Target: AIF-6, an archaeal protein (the sequence may be one domain of it).

Target sequence: MQIVNFYNNPNIGIFFYTTDKFTIIPTITPENIKKELKTELKTELVETNIYNSSAVSIFLAGDEKVLFAPNIINKDERKILEKIKGIKLVILDTKLNALGNNIIINKNTAFVNPNFEDKTVKMIEENGYKVVKGRIGEVDTVGANIVKFGDKALITPDATNDEIKILNKELGLECEKGMINNSKIVKSGVIVNRNGMLISNYAMGSEMLLLEELWRNGY

Starting binder, a 92-residue minibinder: MSPELREQFIEVLKVGAKTAKEELGDEKSADDIQDFLDAVNNADLGDDPNEVSEFLFSPDHLDGLIVLYSYVPAEYYKIIDRVMAVAFFGKN

Predicted structure:
């Protein structure tokens, strides 16, 4: 577990998209933060914005096999993402461009915002995922309210017991309620893969203990 | 934050709250965006990156900021990024 200071922003999880294979970082990322990301996550770094935004992780979703990106990305960004080895880039044509806020994937099942168009659902299915539509904390932006630690997850305190049961049944996720940086938007507070995790200097000691437990037991 | 950028950000928040509530029926996200809009309307935000950062990324407002990307047209993302740039780089 590494503590980082990214422009005094506690919400580091909106800027960096990571898998076990690579980490995508915005072009504003300072060199010292690049070193910390590489050391903790043990991945190659891919430097690009998404639609010229530094909020890279908001726009991207996927796993170690498929990277979903919105059709609004520019040509240069698309070329950079296409060069990532060992991953299939899939462009989704949707009004819900913030894919990271709207999709969570585990065990070949995608749990998605219920307002995704049928054509978008079909594209996700064609790429090997069962699609389940639902809510977390009774909001449609399901990806913002949950963060995976392998088969474990931290989920917003606003999640209902029925939502947690569905996530366990359909995705095989074992969810624990909690916050990061005293925020219910838990995806924003941590960057994690099987090799390590990064948090802001705003994380509380009790939050850090829960994150470490989830990480140890989820991978 | 310039008066122009502030007014543009207020418009983005209004569109986001309306879309979440009226077009998609996501009442909790609409309330989160509306609370953030109300806070922006009442705030005296200057150009100090620390003050803007504390405001934008406060636990009280973060819910509205994050969900906003799902409820506004893509042409508004540049306005959100300009607001975030004040929090990153400001005017020192």
């Amino acid at each position: 577990m590494q503590i980082v200071n990214f422009y005094n922003n506690p919400n580091i999880g909106i800027f960096f998209y990571t898998t076990d294979k690579f980490t995508i970082i915005p072009t504003i990322t300072p060199e010292n933060i690049k070193k910390e990301l590489k050391t903790e996550l043990k991945t190659e770094l891919v430097e690009t914005n998404i639609y010229n935004s530094s909020a890279v992780s908001i726009f991207l979703a996927g796993d170690e096999k498929v990277l979903f990106a919105p059709n609004i990305i520019n040509k240069d960004e698309r070329k950079i993402l296409e060069k990532i080895k060992g991953i299939k880039l899939v462009i989704l044509d949707t009004k819900l461009n913030a894919l990271g806020n709207n999709i969570i994937i585990n065990k070949n099942t995608a749990f998605v915002n219920p307002n995704f168009e049928d054509k978008t659902v079909k594209m996700i299915e064609e790429n090997g995922y069962k699609v389940v539509k639902g809510r977390i904390g009774e909001v449609d932006t399901v990806g913002a309210n949950i963060v995976k630690f392998g088969d474990k997850a931290l989920i917003t305190p606003d999640a209902t017991n029925d939502e947690i049961k569905i996530l366990n049944k359909e995705l095989g996720l074992e969810c624990e309620k909690g916050m990061i940086n005293n925020s219910k938007i838990v995806k924003s507070g941590v960057i994690v893969n099987r090799n390590g995790m990064l948090i802001s200097n705003y994380a509380m000691g009790s939050e850090m203990l829960l994150l470490e437990e989830l990480w140890r037991n989820g991978y | 934050m310039s008066p122009e950028l502030r007014e543009q950000f207020i418009e983005v928040l209004k569109v986001g709250a309306k879309t979440a509530k009226e077009e998609l029926g996501d009442e909790k996200s609409a309330d989160d965006i509306q609370d953030f809009l109300d806070a922006v309307n009442n705030a005296d935000l200057g150009d100090d990156p620390n003050e803007v950062s504390e405001f934008l990324f406060s636990p009280d407002h973060l819910d509205g900021l994050i969900v906003l990307y799902s409820y506004v047209p893509a042409e508004y993302y540049k306005i959100i990024d300009r607001v975030m740039a004040v929090a990153f780089f400001g005017k020192n």

Every structure and every effect on binding described here is a reasonable guess from a structure prediction model, not a laboratory measurement.

## Variant 1: Ser70Trp/Phe88Arg

The first variant changes two binder residues, Ser70 in helix 3 and Phe88 in helix 4. The predicted effect is negative, so the starting design remains the parent. Neither the parent nor the variant is placed reliably on the target, so there are no contacts to explain the result. In general terms, the pair swaps a small polar side chain for a large aromatic one, and an aromatic one for a positive charge.

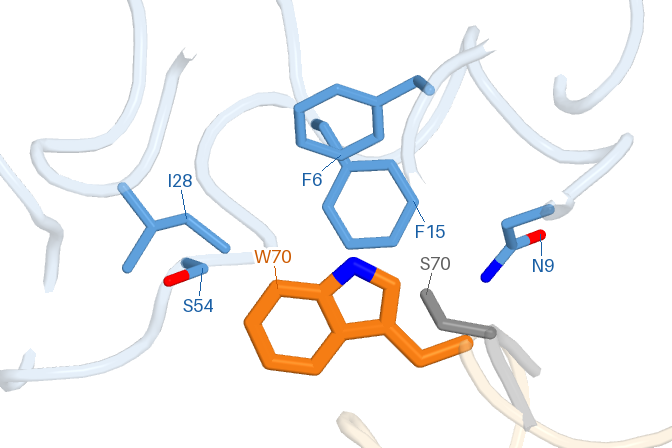
Ser70Trp, with the old binder laid onto the new pose: old side chain gray, new one orange, and target residues Phe6, Asn9, Phe15, Ile28 and Ser54 blue. Dashes in these pictures mark polar contacts in a single prediction; some don't hold up in repeat predictions, and the text doesn't count them.

## Variant 2: Pro3Lys/Leu24Arg

Both changes fall in the binder's helix 1, and each brings in a positive charge. The predicted effect is neutral, and the parent stays as it is. The docking is still too uncertain to say what either residue does before or after, so the contacts offer no explanation.

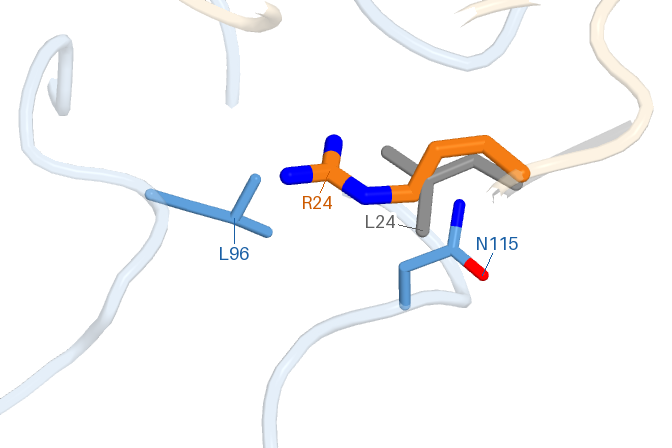
Leu24Arg, drawn with target residues Leu96 and Asn115.

## Variant 3: Ala74Phe

A single change puts a large aromatic ring in place of a methyl group in helix 4 of the binder. The predicted effect is again neutral, and the parent is kept. With no dependable placement on either side of the comparison, whether the ring finds a partner on the target remains open.

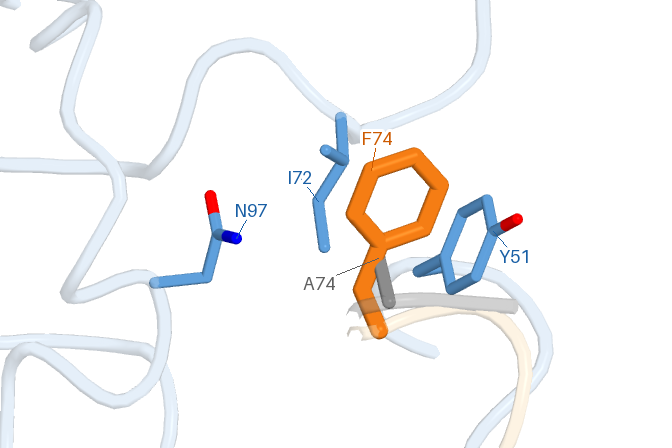
Ala74Phe, drawn with target residues Tyr51, Ile72 and Asn97.

## Variant 4: Leu62Gln

Here one greasy side chain in helix 3 becomes a polar amide. The predicted effect is positive, and this variant becomes the parent. Leu62 had no reliable contact to report, whereas Gln62 hydrogen-bonds to the target's Asn11. Since this is the only change, the gain belongs to it; a likely reason is that an amide can pair with the polar Asn11 and leucine cannot.

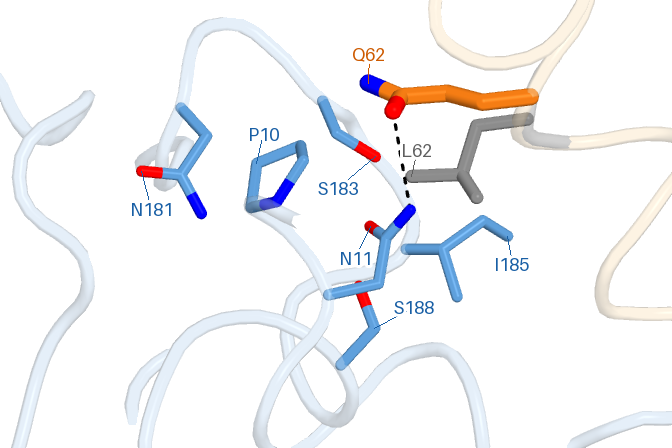
Leu62Gln, drawn with target residues Pro10, Asn11, Asn181, Ser183, Ile185 and Ser188.

## Variant 5: Gln62Met/Ala74Phe

This variant makes position 62 hydrophobic again and repeats the phenylalanine at 74. The predicted effect is negative, and the parent is retained. In the parent, Gln62 bonds to Asn11 and Ala74 rests against the target's Tyr51 and Ile72; in the variant, reliable placement is lost. Methionine cannot replace the amide's hydrogen bond, which may contribute, but the two changes are not separated.

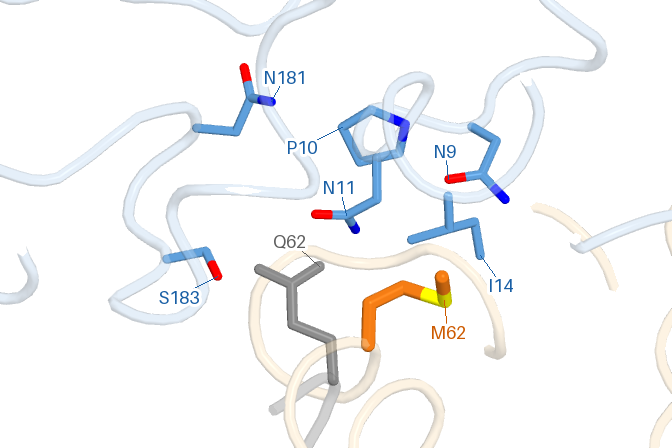
Gln62Met, drawn with target residues Asn9, Pro10, Asn11, Ile14, Asn181 and Ser183.

## Variant 6: Asp63Gln/Ala74Leu

One change removes a negative charge from helix 3, and the other enlarges the side chain at 74 in helix 4. The predicted effect is strongly negative, and the parent stands. Asp63 had hydrogen-bonded to the target's Ser183 and lain against Lys184 and Ile185, while Ala74 touched Tyr51 and Ile72. None of this can be reliably traced in the variant. Losing a negative charge beside Lys184 is a plausible part of the cost, though leucine may share the blame.

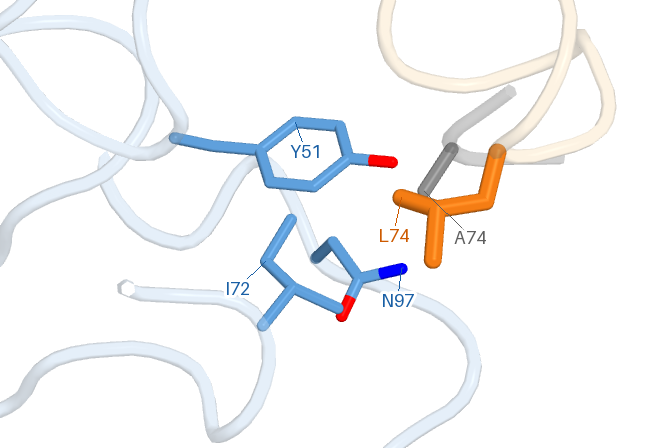
Ala74Leu, drawn with target residues Tyr51, Ile72 and Asn97.

## Variant 7: Pro59Val/Ala74Ile

Valine replaces proline in helix 3, and a branched isoleucine replaces alanine in helix 4. The predicted effect is positive, and the pair is carried forward. Pro59 only grazed the target's Asn182, while Val59 sits firmly against it. Ile74 keeps Ile72 but gives up Tyr51. Elsewhere, the binder's Lys28 moves from Val139 to a salt bridge with Asp158, and Ile66 reaches Ser188, although Leu24 leaves Asn115 and Asp63 leaves Lys184. The new charge pairing may help; which change brings it about is unresolved.

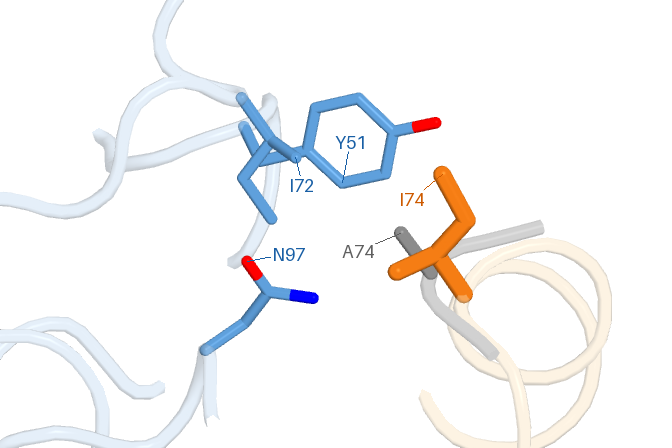
Ala74Ile, drawn with target residues Tyr51, Ile72 and Asn97.

## Variant 8: Leu24Arg/Phe55Tyr

Leu24Arg returns, this time alongside a loop change, Phe55Tyr. The predicted effect is positive, and both changes join the parent. Residue 24 touches the target only lightly before and after, near Asn115, Arg135 and Asp140, with Leu96 added for arginine. Residue 55 has no lasting contact in either form. Ile66 gains packing on Ile14 and a hydrogen bond from its backbone to Asn101. Arginine's charge may suit nearby Asp140, but Arg135 is close too, so the reason stays tentative.

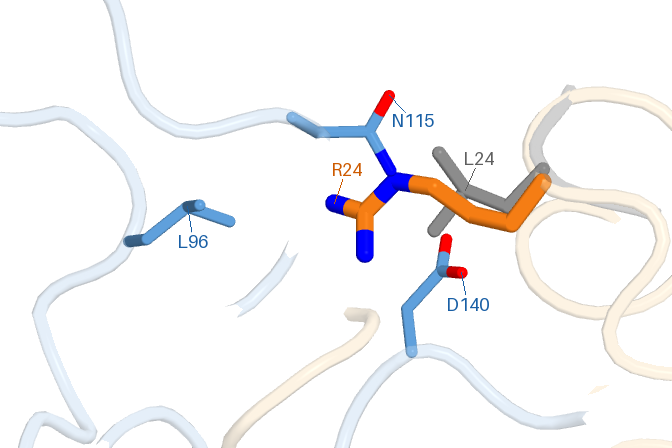
Leu24Arg, drawn with target residues Leu96, Asn115 and Asp140.

## Variant 9: Asp32Glu/Phe57Leu

The first change lengthens an acidic side chain in helix 2; the second swaps an aromatic loop residue for a smaller one. The predicted effect is neutral, and the parent is unchanged. Asp32 had a salt bridge with the target's Lys184, but Glu32 lies near Asp158, a like charge. Leu57 loses Phe57's faint touch on Asn9 and Pro10. Against that, Arg24 packs on Asn115, and Lys28 gains Val139 and a hydrogen bond to the backbone of Gly137. Gains and losses may roughly cancel.

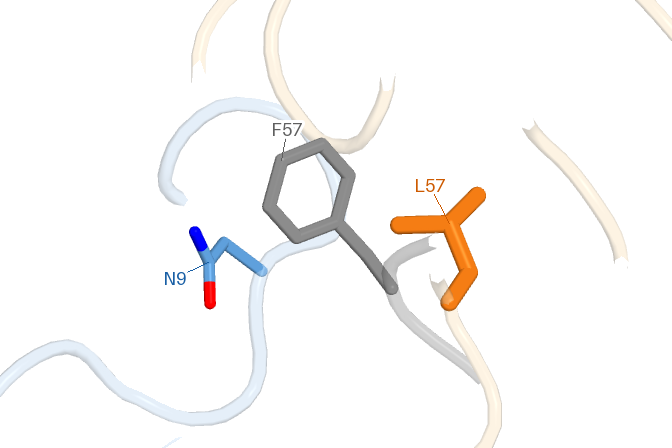
Phe57Leu, drawn with target residue Asn9.

## Variant 10: Arg24Tyr/Phe88Leu

An aromatic ring takes the place of arginine in helix 1, and leucine takes the place of an aromatic ring in helix 4. The predicted effect is negative, so the parent holds. Tyr24 settles on Asn115, and Leu88 touches the same target residues as Phe88: Tyr7, Phe15 and Ile28. The losses lie beside position 24, where Gly25 and Asp26 give up their polar links to Arg135 and Asp140. Losing those links could account for the result, but the changes were made together.

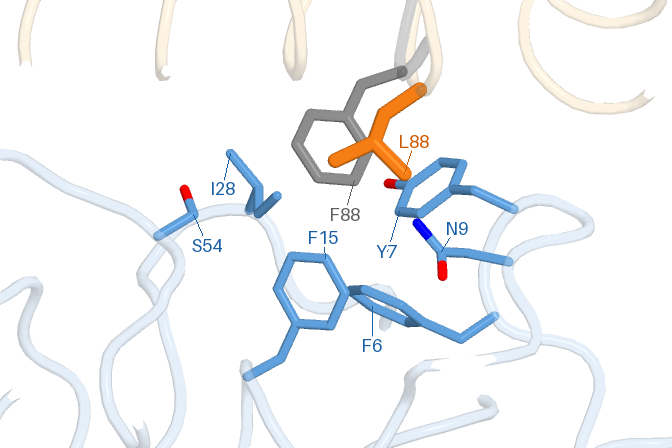
Phe88Leu, drawn with target residues Phe6, Tyr7, Asn9, Phe15, Ile28 and Ser54.

## Variant 11: Tyr69Phe/Tyr77Phe

Two tyrosines, one in helix 3 and one in helix 4, each lose only a hydroxyl group. The predicted effect is strongly negative, and the parent remains. Phe69 keeps Ile58 but loses Ala55 and Phe59; Phe77 keeps Tyr51 and Phe59 but loses Ile72. The same Gly25 and Asp26 links disappear as well. The hydroxyls apparently matter, yet no hydrogen bond from either is seen in the parent, so the contacts explain the size of the drop only in part.

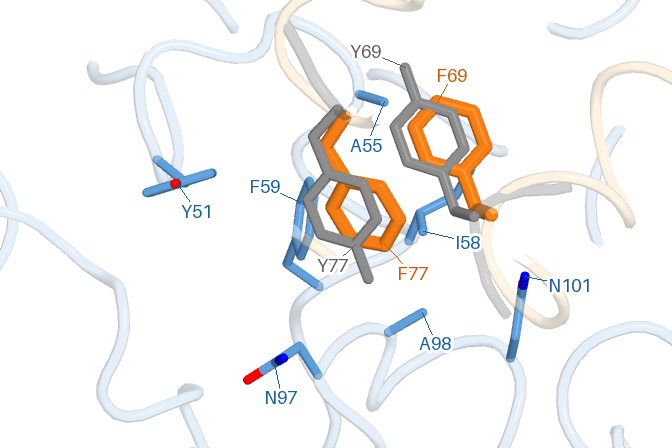
Tyr69Phe and Tyr77Phe, drawn with target residues Tyr51, Ala55, Ile58, Phe59, Asn97, Ala98 and Asn101.

## Variant 12: Asp32Met/Phe88Tyr

This variant takes the charge off position 32 and adds a hydroxyl at 88. The predicted effect is negative, and the parent is kept. Met32 merely brushes Val139 and Ile185 where Asp32 had paired with Lys184, and Tyr88 moves from Tyr7, Phe15 and Ile28 to Asn9. The salt bridges from Asp26 to Arg135 and from Lys28 to Asp158 also vanish. Weaker charge pairing is a reasonable explanation, shared between two changes.

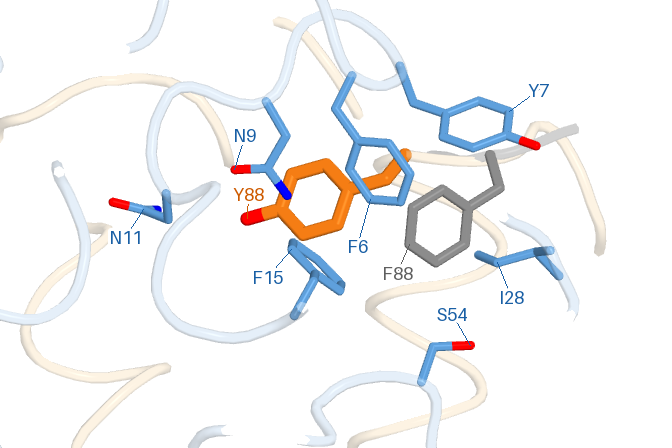
Phe88Tyr, drawn with target residues Phe6, Tyr7, Asn9, Asn11, Phe15, Ile28 and Ser54.

## Variant 13: Ser29Thr/Ser53Pro

Threonine enters helix 2 and proline enters a loop of the binder. The predicted effect is positive, and the variant becomes the parent. Thr29 still grazes Val139 but not Thr141, and residue 53 has no lasting contact in either form. Arg24 gains Asn115 and a backbone hydrogen bond to Arg135, and Lys28 regains Val139, while the salt bridges of Asp26 with Arg135 and Asp32 with Lys184 are lost. This mixed balance does not explain the improvement.

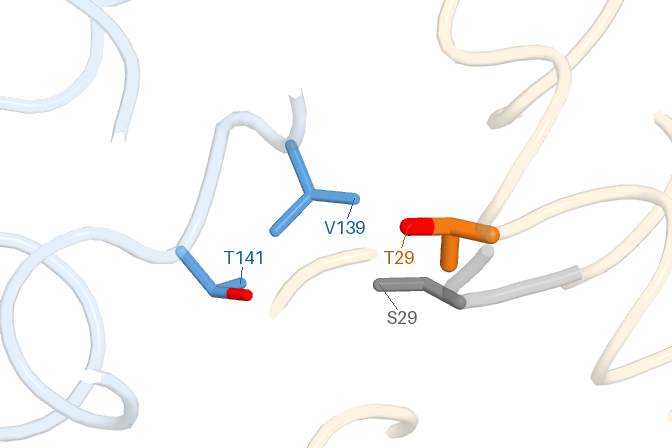
Ser29Thr, drawn with target residues Val139 and Thr141.

## Variant 14: Asn41Leu/Leu45Phe

These changes make helix 2 greasier at 41 and enlarge a hydrophobic loop residue at 45. The predicted effect is negative, and the parent stays. Neither position has a lasting target contact before or after, so the interface gives no reason for the result.

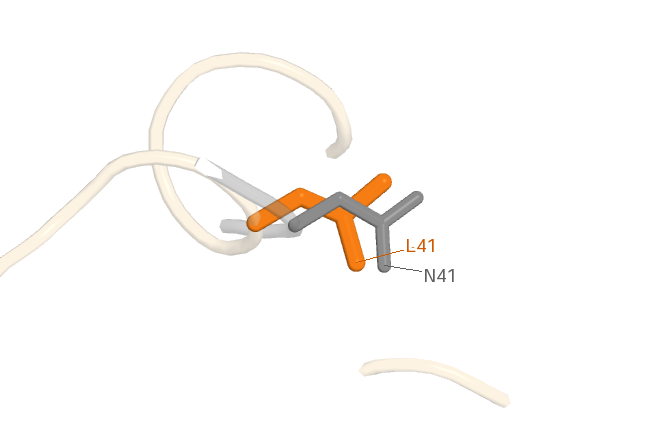
Asn41Leu, with no target residue close enough to be drawn.

## Variant 15: Val67Tyr

One change puts a bulky aromatic side chain in the middle of helix 3. The predicted effect is strongly negative, and the parent is retained. Val67 only skims the target's Asn101 and Thr141, whereas Tyr67 packs on Thr141 and Ile185, and contacts appear elsewhere too. More contact does not mean a better prediction here; tyrosine's size may strain the fit, though the contacts do not show it.

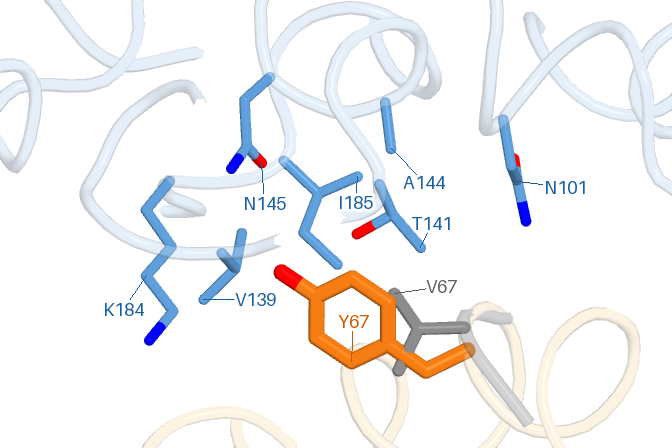
Val67Tyr, drawn with target residues Asn101, Val139, Thr141, Ala144, Asn145, Lys184 and Ile185.

## The best design

The best design is the parent left by Ser29Thr/Ser53Pro. It also carries Leu62Gln, Pro59Val/Ala74Ile and Leu24Arg/Phe55Tyr. Its predicted improvement over the start is large, and its placement on the target is now confident.

Final binder: MSPELREQFIEVLKVGAKTAKEERGDEKTADDIQDFLDAVNNADLGDDPNEVPEYLFSVDHQDGLIVLYSYVPIEYYKIIDRVMAVAFFGKN

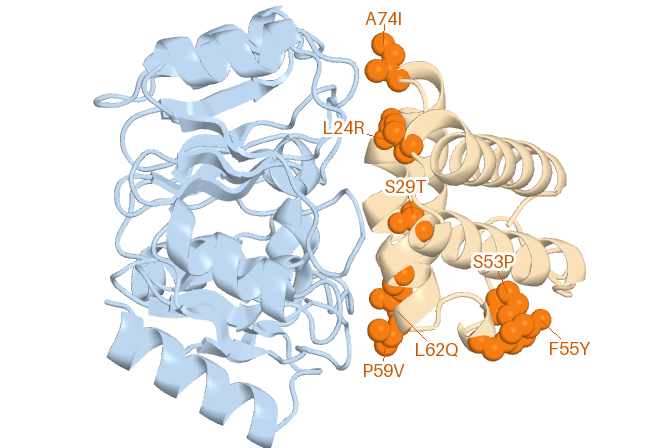
The whole final complex, with the target pale blue, the binder pale orange, and the side chains that differ from the start as orange spheres.

## What this target wants from a binder

The predictions favor a binder that lays helices 3 and 4 across the target and matches polar and greasy patches separately. In helix 3, position 62 wants an amide for Asn11, the clearest lesson because Leu62Gln was tested alone. Asp63 suits Ser183, and Ser70 bonds to Asn102; replacing either coincides with a loss, always alongside another change. Position 67 should stay small.

Tyrosines at 69 and 77 serve the surface around Ile58, Phe59, Tyr51 and Ile72, and should keep their hydroxyls. At 74, isoleucine is in the best design, while phenylalanine and leucine bring no gain. At 88, arginine, leucine and tyrosine all appear in losing pairs, so phenylalanine is the safer choice, next to Phe89 on Phe6, Tyr7, Phe15 and Ile28.

Near the binder's helix 1, Arg24 looks better than tyrosine, and Lys28 pairs with Asp158. An acid at 32 seems safer than methionine, although its salt bridge is absent from the final design. Avoid stripping charge or polarity from these positions, and avoid judging a change by contact alone: positions 41 and 45 touch nothing, yet changing them together is predicted to hurt.